# Antibody variants against ribosomal protein L38

A proline, set in a loop just past a helix, was the landmark of this site on 60S ribosomal protein L38 from Opisthokonta. Beside it lay two helical stretches that mixed charged and hydrophobic side chains. The binder was an antibody Fv. All structures and binding changes described here were computed from predicted interfaces, and none was measured.

Target sequence: MNIFYDKFNNLKPKQVQDIKNFLEITRRKDAKSACIKKNADHTKFKIRCSRYLYTLVVKDAKKATKLRESFPPALVVKEI

Starting design: VH: QITLKESGPTLVKPTQTLTLTCTFSGFSDDDSVLRASWIRQPPGKALEWLASILHFDLKTYNPSLKSRLTVTKDTSKNQVVLTMTNMDPVDTATYYCARLGSSEFAYWGQGTLVTVSS VL: DIQMTQSPSSLSTSVGDRVTITCRASQDIRKLLAWYQQKPGKAPKLLIYDGSKLHSGVASRFSGSGSGTDFTFTISSLQPEDVATYFCQQYYNLPPTFGQGTKLEIK

The predicted pose of the binder on its target:
């Protein structure tokens, strides 16, 4: 996914609080791609769907790793 | 090294409920290790995926069998449990529990043959 | 569901020969395909994943190639211990599905 796609995308952001709910979103048919940014004290996850850009912040590094491992294999993931 | 072993009955009558247990060994007391898939193989036929339990208790089921299947975990016993209702002779198969590496089945138990007959 | 069709269904050849088995998916699965070896009465053993990556501890005579819908599994020089049934498996979407297998024998 190139950076110009993000700049021209007008999807509404929607923050998700629950990791299991976020995982269920990754398995929806309209889930197009995911983006992961690893920072010093947290990891941000984003899932691009048809109408919303779903976001989740995970502070626990072990949980972030387990979440990444649980993504569907076919979901396109960009890590930055 | 994680190892898996299936246990349960080898003979089940039609209409009964099958309960199979996958016991994990060779790891620490982290319940996130209790991730497994159940896969069966009828004699001489292709493998068929049944269900998986993943991180965060995420469960997935084969849509063709979903109404008959339940997968759960028991952290105190290091076990993943499959329940399959209304067994029929066509369900006769070797049942395996397996553990994904990334999304392929890299680690398998030895399997247990379950025969469904009167 | 994605159907996986293997060819041939059985193969008989000599020690030292090159063995080629193919697997065709009913739709594009990119490279999300694994190959397994299964001996009678035993669980499958993973050989190849992501179309071409050799699983840890697997002999280098085994290899895989392909992407999209057409995949090939190769044994460069058949050994006696390679007598088994070989399966492909896609993990592109649920349910993951398996080929019906290729039974490999020695003449």
């Amino acid at each position: 996914m190139n950076i110009f796609y993000d700049k021209f995308n007008n999807l509404k952001p929607k923050q998700v609080q629950d990791i299991k709910n976020f995982l269920e979103i990754t398995r929806r048919k309209d889930a197009k791609s995911a983006c992961i940014k690893k920072n010093a004290d947290h990891t941000k996850f984003k899932i691009r769907c048809s109408r919303y850009l779903y976001t989740l912040v995970v502070k626990d590094a072990k949980k972030a790793t387990k979440l990444r491992e649980s993504f569907p294999p076919a979901l396109v993931v960009k890590e930055i | 090294q994680i190892t898996l072993k299936e246990s349960g009955p080898t003979l089940v009558k039609p209409t009964q409920t099958l309960t199979l247990t996958c016991t994990f060994s060779g790891f620490s007391d982290d319940d996130s290790v209790l991730r497994a898939s159940w896969i069966r193989q009828p004699p001489g036929k292709a493998l068929e995926w049944l269900a998986s339990i993943l991180h965060f208790d995420l469960k997935t089921y084969n849509p063709s069998l979903k109404s008959r299947l339940t997968v759960t975990k028991d952290t105190s016993k290091n076990q993943v449990v499959l329940t399959m209702t209304n067994m029929d002779p066509v369900d006769t198969a070797t049942y395996y529990c397996a553990r994904l590496g990334s999304s392929e089945f890299a680690y398998w138990g030895q399997g247990t043959l379950v025969t469904v007959s009167s | 569901d994605i159907q996986m069709t293997q060819s041939p269904s059985s193969l008989s050849t000599s020690v030292g020969d090159r063995v080629t088995i193919t697997c065709r998916a009913s739709q594009d699965i990119r490279k999300l395909l694994a190959w397994y070896q299964q001996k009678p009465g035993k669980a499958p053993k993973l050989l190849i994943y992501d179309g071409s990556k050799l699983h840890s501890g697997v002999a280098s005579r085994f290899s895989g190639s392909g992407s999209g819908t057409d995949f090939t599994f190769t044994i460069s020089s058949l050994q006696p211990e390679d007598v088994a049934t070989y399966f492909c498996q896609q993990y592109y979407n649920l349910p993951p599905t398996f080929g019906q297998g290729t039974k490999l024998e020695i003449k």

Numbering is sequential along each chain, and binder residues are labelled heavy or light. At the start, the heavy chain faced the target's helices, mainly through CDR-H2, while the light chain and CDR-H3 met the loop carrying that proline, Pro73, and Ala74. Each variant was made from and compared with the working design, the best one so far.

## Variant 1

This variant changed heavy leucine 54 to isoleucine and light tyrosine 92 to arginine. The leucine, in CDR-H2, had grazed target Arg27, and the tyrosine, in CDR-L3, had rested on target Ala74. The pair was predicted to weaken binding greatly and was dropped. No reliable pose emerged, so contacts could not explain the loss, and neither edit could be singled out.

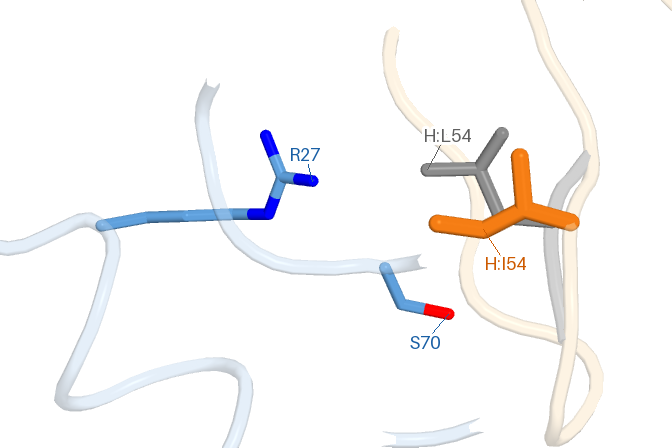
Heavy leucine 54 to isoleucine, overlaid on the earlier pose near target Arg27 and Ser70, with the old side chain gray, the new one orange and target residues blue. Only one of the repeated predictions is pictured each time, with dashes for its possible hydrogen bonds; only those that persist from model to model count as bonds in the text.

## Variant 2

The edit was heavy leucine 58 to phenylalanine, in CDR-H2, where the leucine had lain against target Leu23 and Arg27. As a result, predicted affinity increased, and this became the working design. The ring kept those partners and also reached target Lys20 and Glu24. Its broader coverage of the helix probably outweighed what was lost nearby: the contact of heavy Phe56 with target Leu23, and a backbone hydrogen bond between heavy Asp57 and target Lys20.

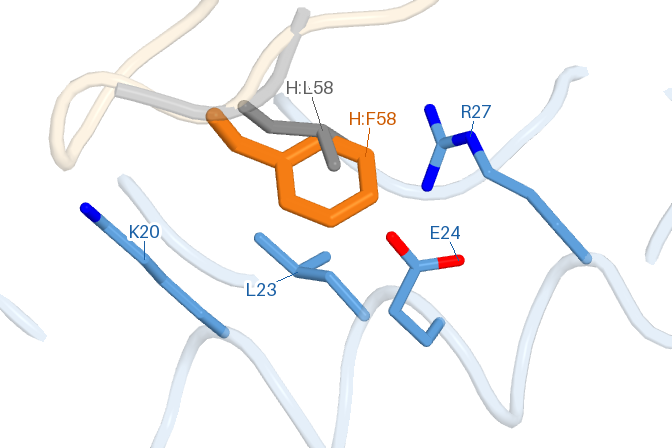
Heavy leucine 58 to phenylalanine, with target Lys20, Leu23, Glu24 and Arg27.

## Variant 3

Next came heavy phenylalanine 56 to histidine with heavy phenylalanine 58 to asparagine. The first ring had nestled among target Ile19, Lys63, Lys66 and Leu67, and the second had covered target Lys20, Leu23, Glu24 and Arg27. The combination sharply worsened modelled binding and was set aside. The binder could not be placed with confidence. Polar side chains plausibly made poor partners for the hydrophobic residues and lysine stems there, though each edit's share was unknown.

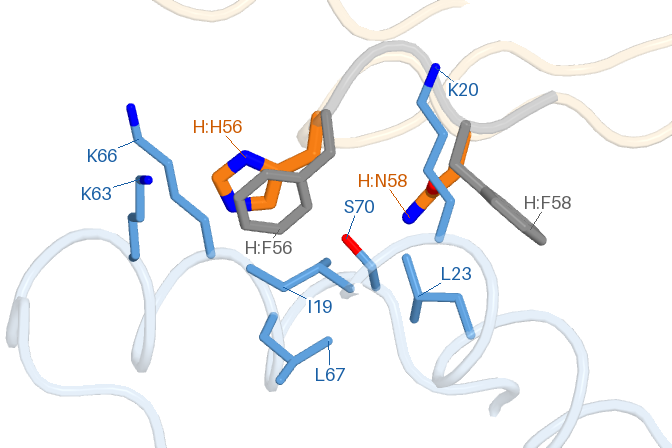
Heavy phenylalanine 56 to histidine and phenylalanine 58 to asparagine, overlaid on the earlier pose near target Ile19, Leu23, Lys66 and Leu67.

## Variant 4

Changing light tyrosine 92 to asparagine removed the ring that had rested on target Ala74. The binder was now expected to bind less readily, so the tyrosine stayed. Asparagine only brushed the alanine, and light Leu32 lost its own contact with it. A short polar side chain seemed unable to cover this small nonpolar patch.

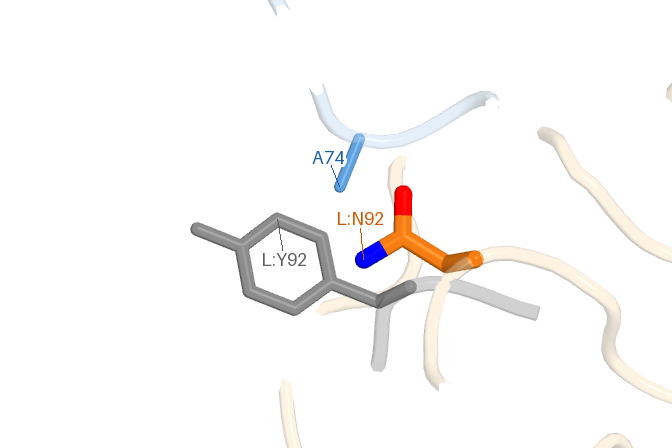
Light tyrosine 92 to asparagine, with target Ala74.

## Variant 5

This variant changed heavy aspartate 57 to leucine, between the two CDR-H2 phenylalanines, where the aspartate had made only glancing contact with target Lys20. In the model, the edit left the binder far worse at binding, and it was discarded. There was no dependable pose to inspect. A negative charge near the lysine may have mattered more than the faint contact suggested, or the aspartate may have supported the loop's shape.

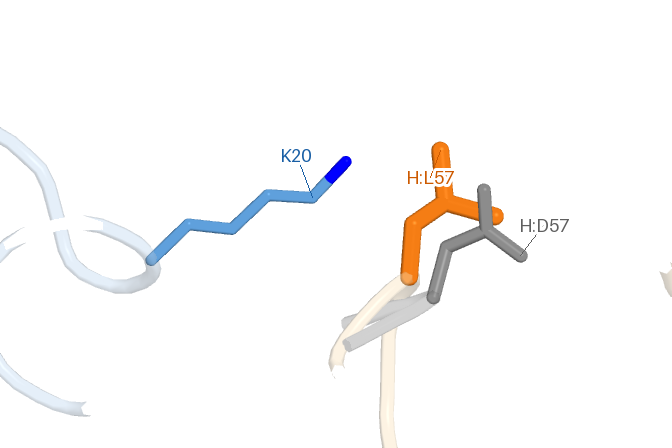
Heavy aspartate 57 to leucine, overlaid on the earlier pose near target Lys20.

## Variant 6

The edit of heavy phenylalanine 58 to methionine replaced the ring spanning target Lys20, Leu23, Glu24 and Arg27. The prediction was weaker binding, and phenylalanine was retained. Methionine reached only target Leu23 and Glu24. Like the original leucine, it was hydrophobic but covered less of the helix, which suggested a preference for a broad, flat side chain.

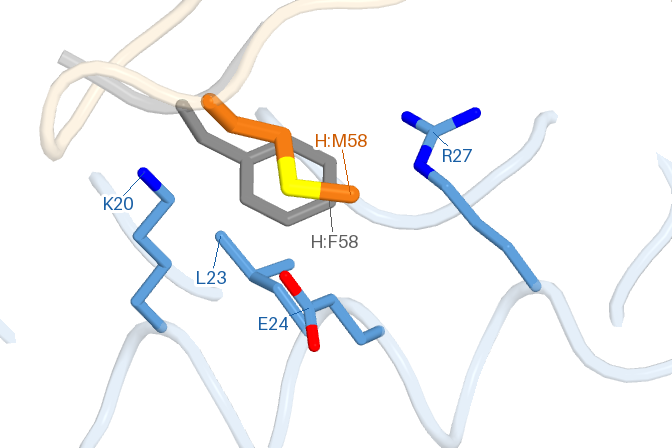
Heavy phenylalanine 58 to methionine, with target Lys20, Leu23, Glu24 and Arg27.

## Variant 7

Two edits came together: heavy arginine 35 to lysine in CDR-H1 and light proline 96 to threonine in CDR-L3. The arginine had just skimmed target Glu69, and the proline had no consistent target contact. Computed affinity rose as a result, and both edits entered the working design.

The lysine formed a hydrogen bond to the backbone of target Glu69, while the threonine found no steady partner. Elsewhere, heavy Asp31 gained a salt bridge with target Lys66, and heavy Leu54 settled against target Ser70. Lysine's compact tip may have fitted better than arginine's wide one, but an indirect contribution from the threonine could not be excluded.

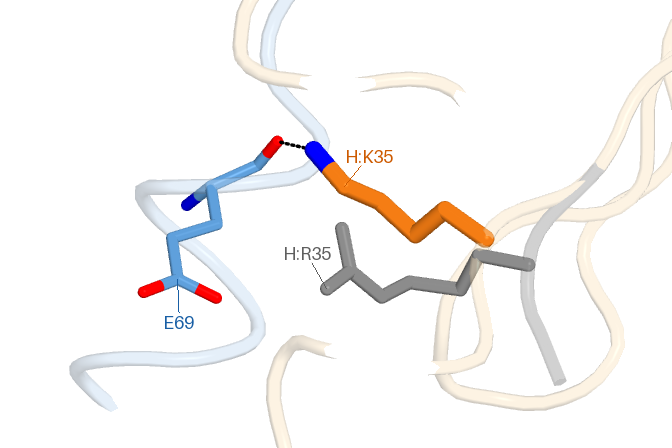
Heavy arginine 35 to lysine, with target Glu69.

## Variant 8

This variant combined heavy aspartate 31 to glutamate with heavy lysine 35 to serine, both in CDR-H1. The aspartate had paired with target Lys66, and the lysine had bonded to the backbone of target Glu69. Together the edits worsened predicted binding greatly, and neither was kept. Neither new residue held a steady target contact. Serine was probably too short, and glutamate may have carried its charge to an unsuitable spot, but the effects were not separated.

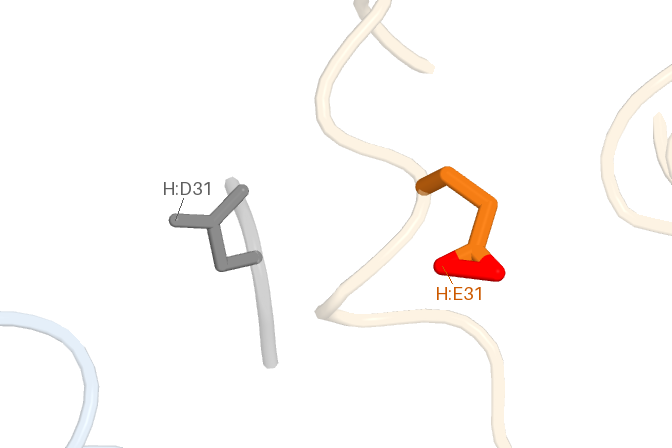
Heavy aspartate 31 to glutamate, with the old binder overlaid on the new pose and no target residue near enough to draw.

## Variant 9

The single edit of heavy aspartate 31 to glutamine replaced the salt-bridge partner of target Lys66. The binder was now predicted to bind far less readily, so the aspartate remained. Glutamine made no lasting contact and the pose shifted. Heavy Asp57 lost a salt bridge it had by then formed with target Lys20, and heavy Ser103 came away from target Pro73. Taken with the glutamate variant, this hinted that both charge and short length helped seat the binder.

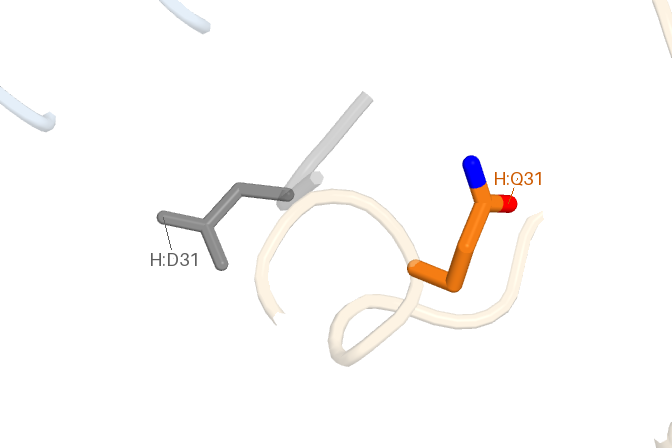
Heavy aspartate 31 to glutamine, with the old binder overlaid on the new pose and no target residue within drawing range.

## Variant 10

The edits were heavy phenylalanine 56 to arginine and, in CDR-L3, light tyrosine 91 to asparagine. The phenylalanine had contacted target Ile19, Lys63, Lys66 and Leu67, and the tyrosine had lain against target Pro73. In the model, the pair left the binder much worse at binding and was rejected. No trustworthy pose was found. Placing a positive charge among lysines and taking a ring off the proline were both plausible causes.

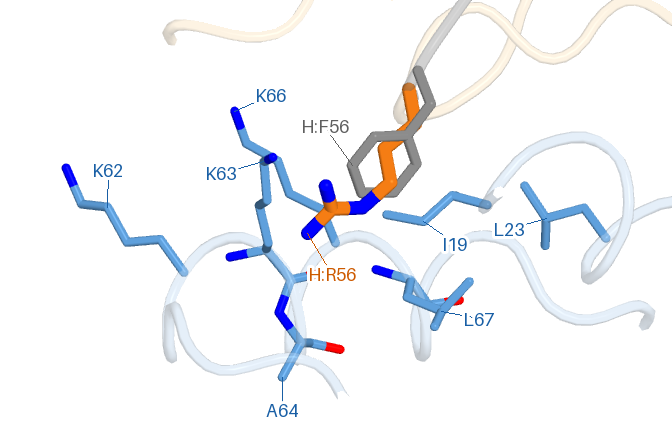
Heavy phenylalanine 56 to arginine, overlaid on the earlier pose near target Ile19, Lys63, Lys66 and Leu67.

## Variant 11

This variant changed heavy serine 103 to glycine in CDR-H3, where the serine had sat against target Pro73. The edit was predicted to strengthen binding and joined the working design. Glycine only grazed the proline, and heavy Phe58 lost contact with target Lys20, so the contacts did not explain the gain. Glycine's backbone freedom may have eased strain in the loop.

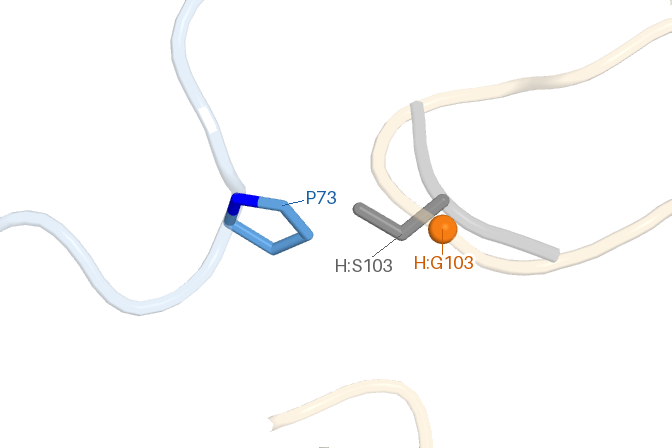
Heavy serine 103 to glycine, with target Pro73.

## Variant 12

Changing light tyrosine 92 to phenylalanine took the hydroxyl off the ring lying on target Ala74. Predicted affinity held about level, and the working design kept tyrosine. Phenylalanine made the same contact. Alongside the asparagine result, this suggested that the ring did the work and the hydroxyl added little.

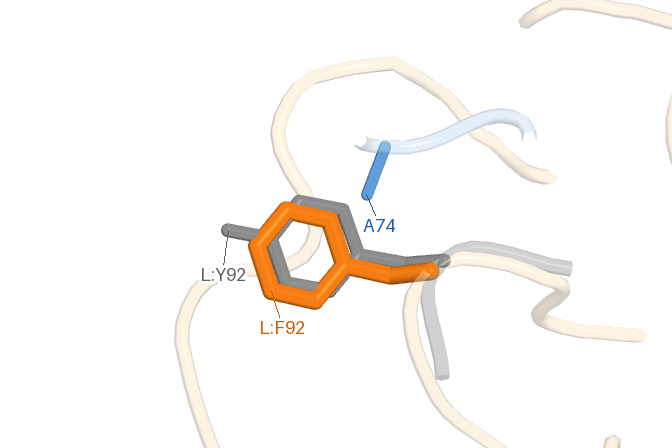
Light tyrosine 92 to phenylalanine, with target Ala74.

## Variant 13

Next were heavy leucine 34 to asparagine and heavy leucine 54 to asparagine. The first leucine, in CDR-H1, had no regular target contact, while the second had leaned on target Ser70. The pair worsened computed binding and was not carried forward. Heavy Asn34 also lacked a steady partner, heavy Asn54 only skimmed target Leu23 and Ser70, and heavy Lys35 lost its packing against target Glu69. Looser packing was a likely cause, though either edit could have contributed.

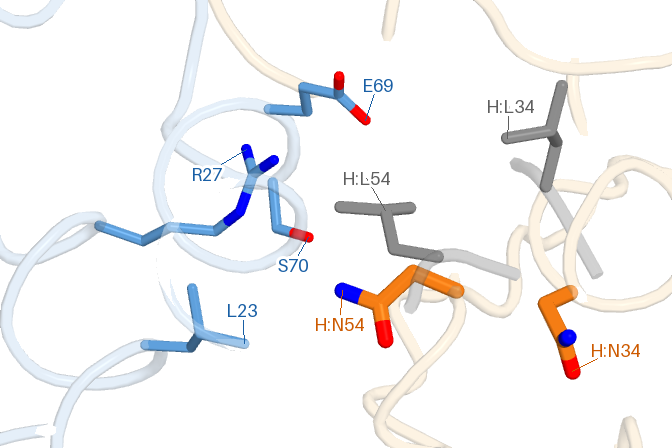
Heavy leucines 34 and 54 to asparagine, with target Leu23, Arg27, Glu69 and Ser70.

## Variant 14

The edit of heavy phenylalanine 56 to tryptophan enlarged the ring set among target Ile19, Lys63, Lys66 and Leu67. The modelled binder now bound less readily, and phenylalanine stayed. Tryptophan kept those contacts and added packing and a backbone hydrogen bond with target Lys20, so the contacts alone did not account for the decline. The larger ring may have fitted awkwardly between the helices.

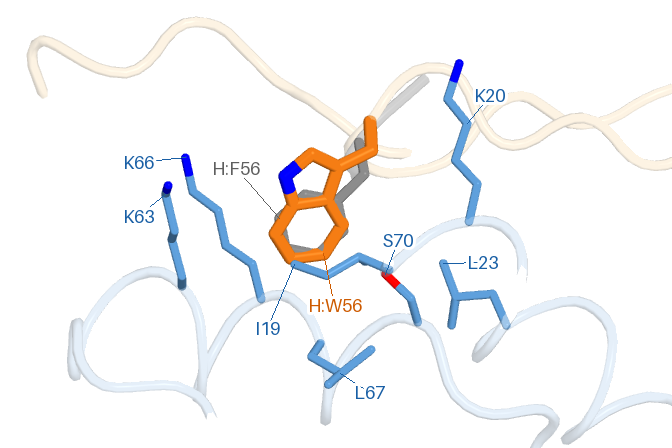
Heavy phenylalanine 56 to tryptophan, with target Ile19, Lys20, Lys63, Lys66 and Leu67.

## Variant 15

This variant changed heavy lysine 35 to histidine. The lysine had lain along target Glu69 and hydrogen-bonded to its backbone. In the model, the edit left the binder far worse at binding, so lysine was kept. The resulting pose was too uncertain to interpret. Histidine, shorter, stiffer and mostly uncharged, probably could not reproduce the lysine's bond.

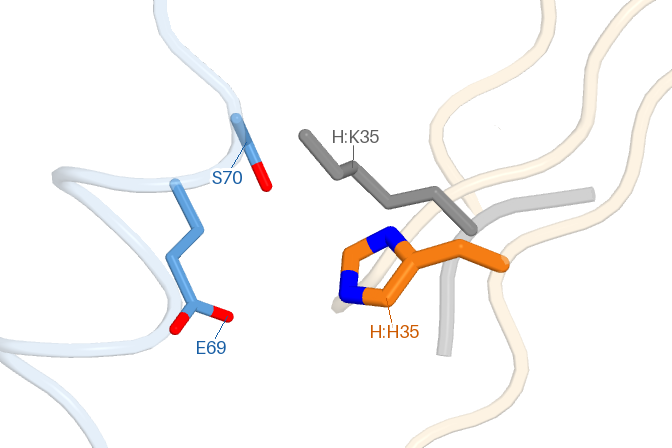
Heavy lysine 35 to histidine, overlaid on the earlier pose near target Glu69 and Ser70.

## The final design and what the predictions favored

Variant 11 was the best overall, with a confidently modelled interface and far better predicted binding than the start. It carried heavy arginine 35 to lysine, heavy leucine 58 to phenylalanine, heavy serine 103 to glycine and light proline 96 to threonine.

Final design: VH: QITLKESGPTLVKPTQTLTLTCTFSGFSDDDSVLKASWIRQPPGKALEWLASILHFDFKTYNPSLKSRLTVTKDTSKNQVVLTMTNMDPVDTATYYCARLGSGEFAYWGQGTLVTVSS VL: DIQMTQSPSSLSTSVGDRVTITCRASQDIRKLLAWYQQKPGKAPKLLIYDGSKLHSGVASRFSGSGSGTDFTFTISSLQPEDVATYFCQQYYNLPTTFGQGTKLEIK

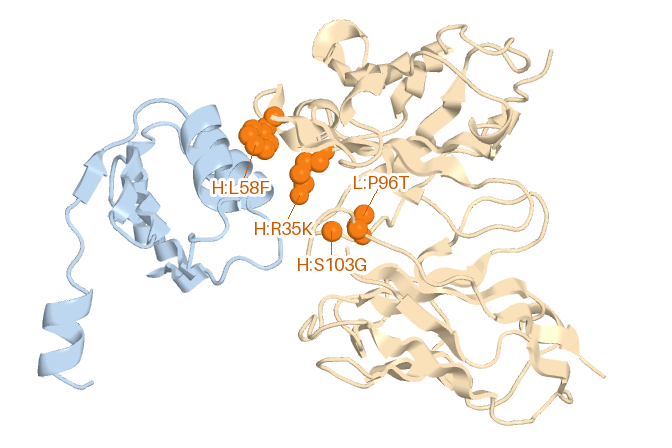
The whole final complex, with the target pale blue, the binder pale orange and side chains that differ from the start as orange spheres.

On the helices, the predictions favored phenylalanine at heavy 56, among target Ile19, Lys63, Lys66 and Leu67, and at heavy 58, across target Leu23, Glu24 and Arg27. They also favored aspartate at heavy 57 to pair with target Lys20, and lysine at heavy 35 to reach the backbone of target Glu69. Heavy Leu54 met target Ser70, and heavy His55, never varied, engaged target Lys66 and Glu69.

On the target's loop, light Arg30, Leu32, Tyr91 and Tyr92 covered Pro73 and Ala74. Either tyrosine or phenylalanine served at light 92, and glycine was preferred to serine at heavy 103.

The predictions argued against tryptophan at heavy 56, leucine at heavy 57, nonaromatic side chains at heavy 58 or light 92, and shorter ones at heavy 35. Polar replacements at heavy 54, heavy 56 and light 91 also fared poorly, though they were tried only alongside other edits. Heavy Asp31 appeared best left alone, even though its salt bridge was not among the final design's steady contacts.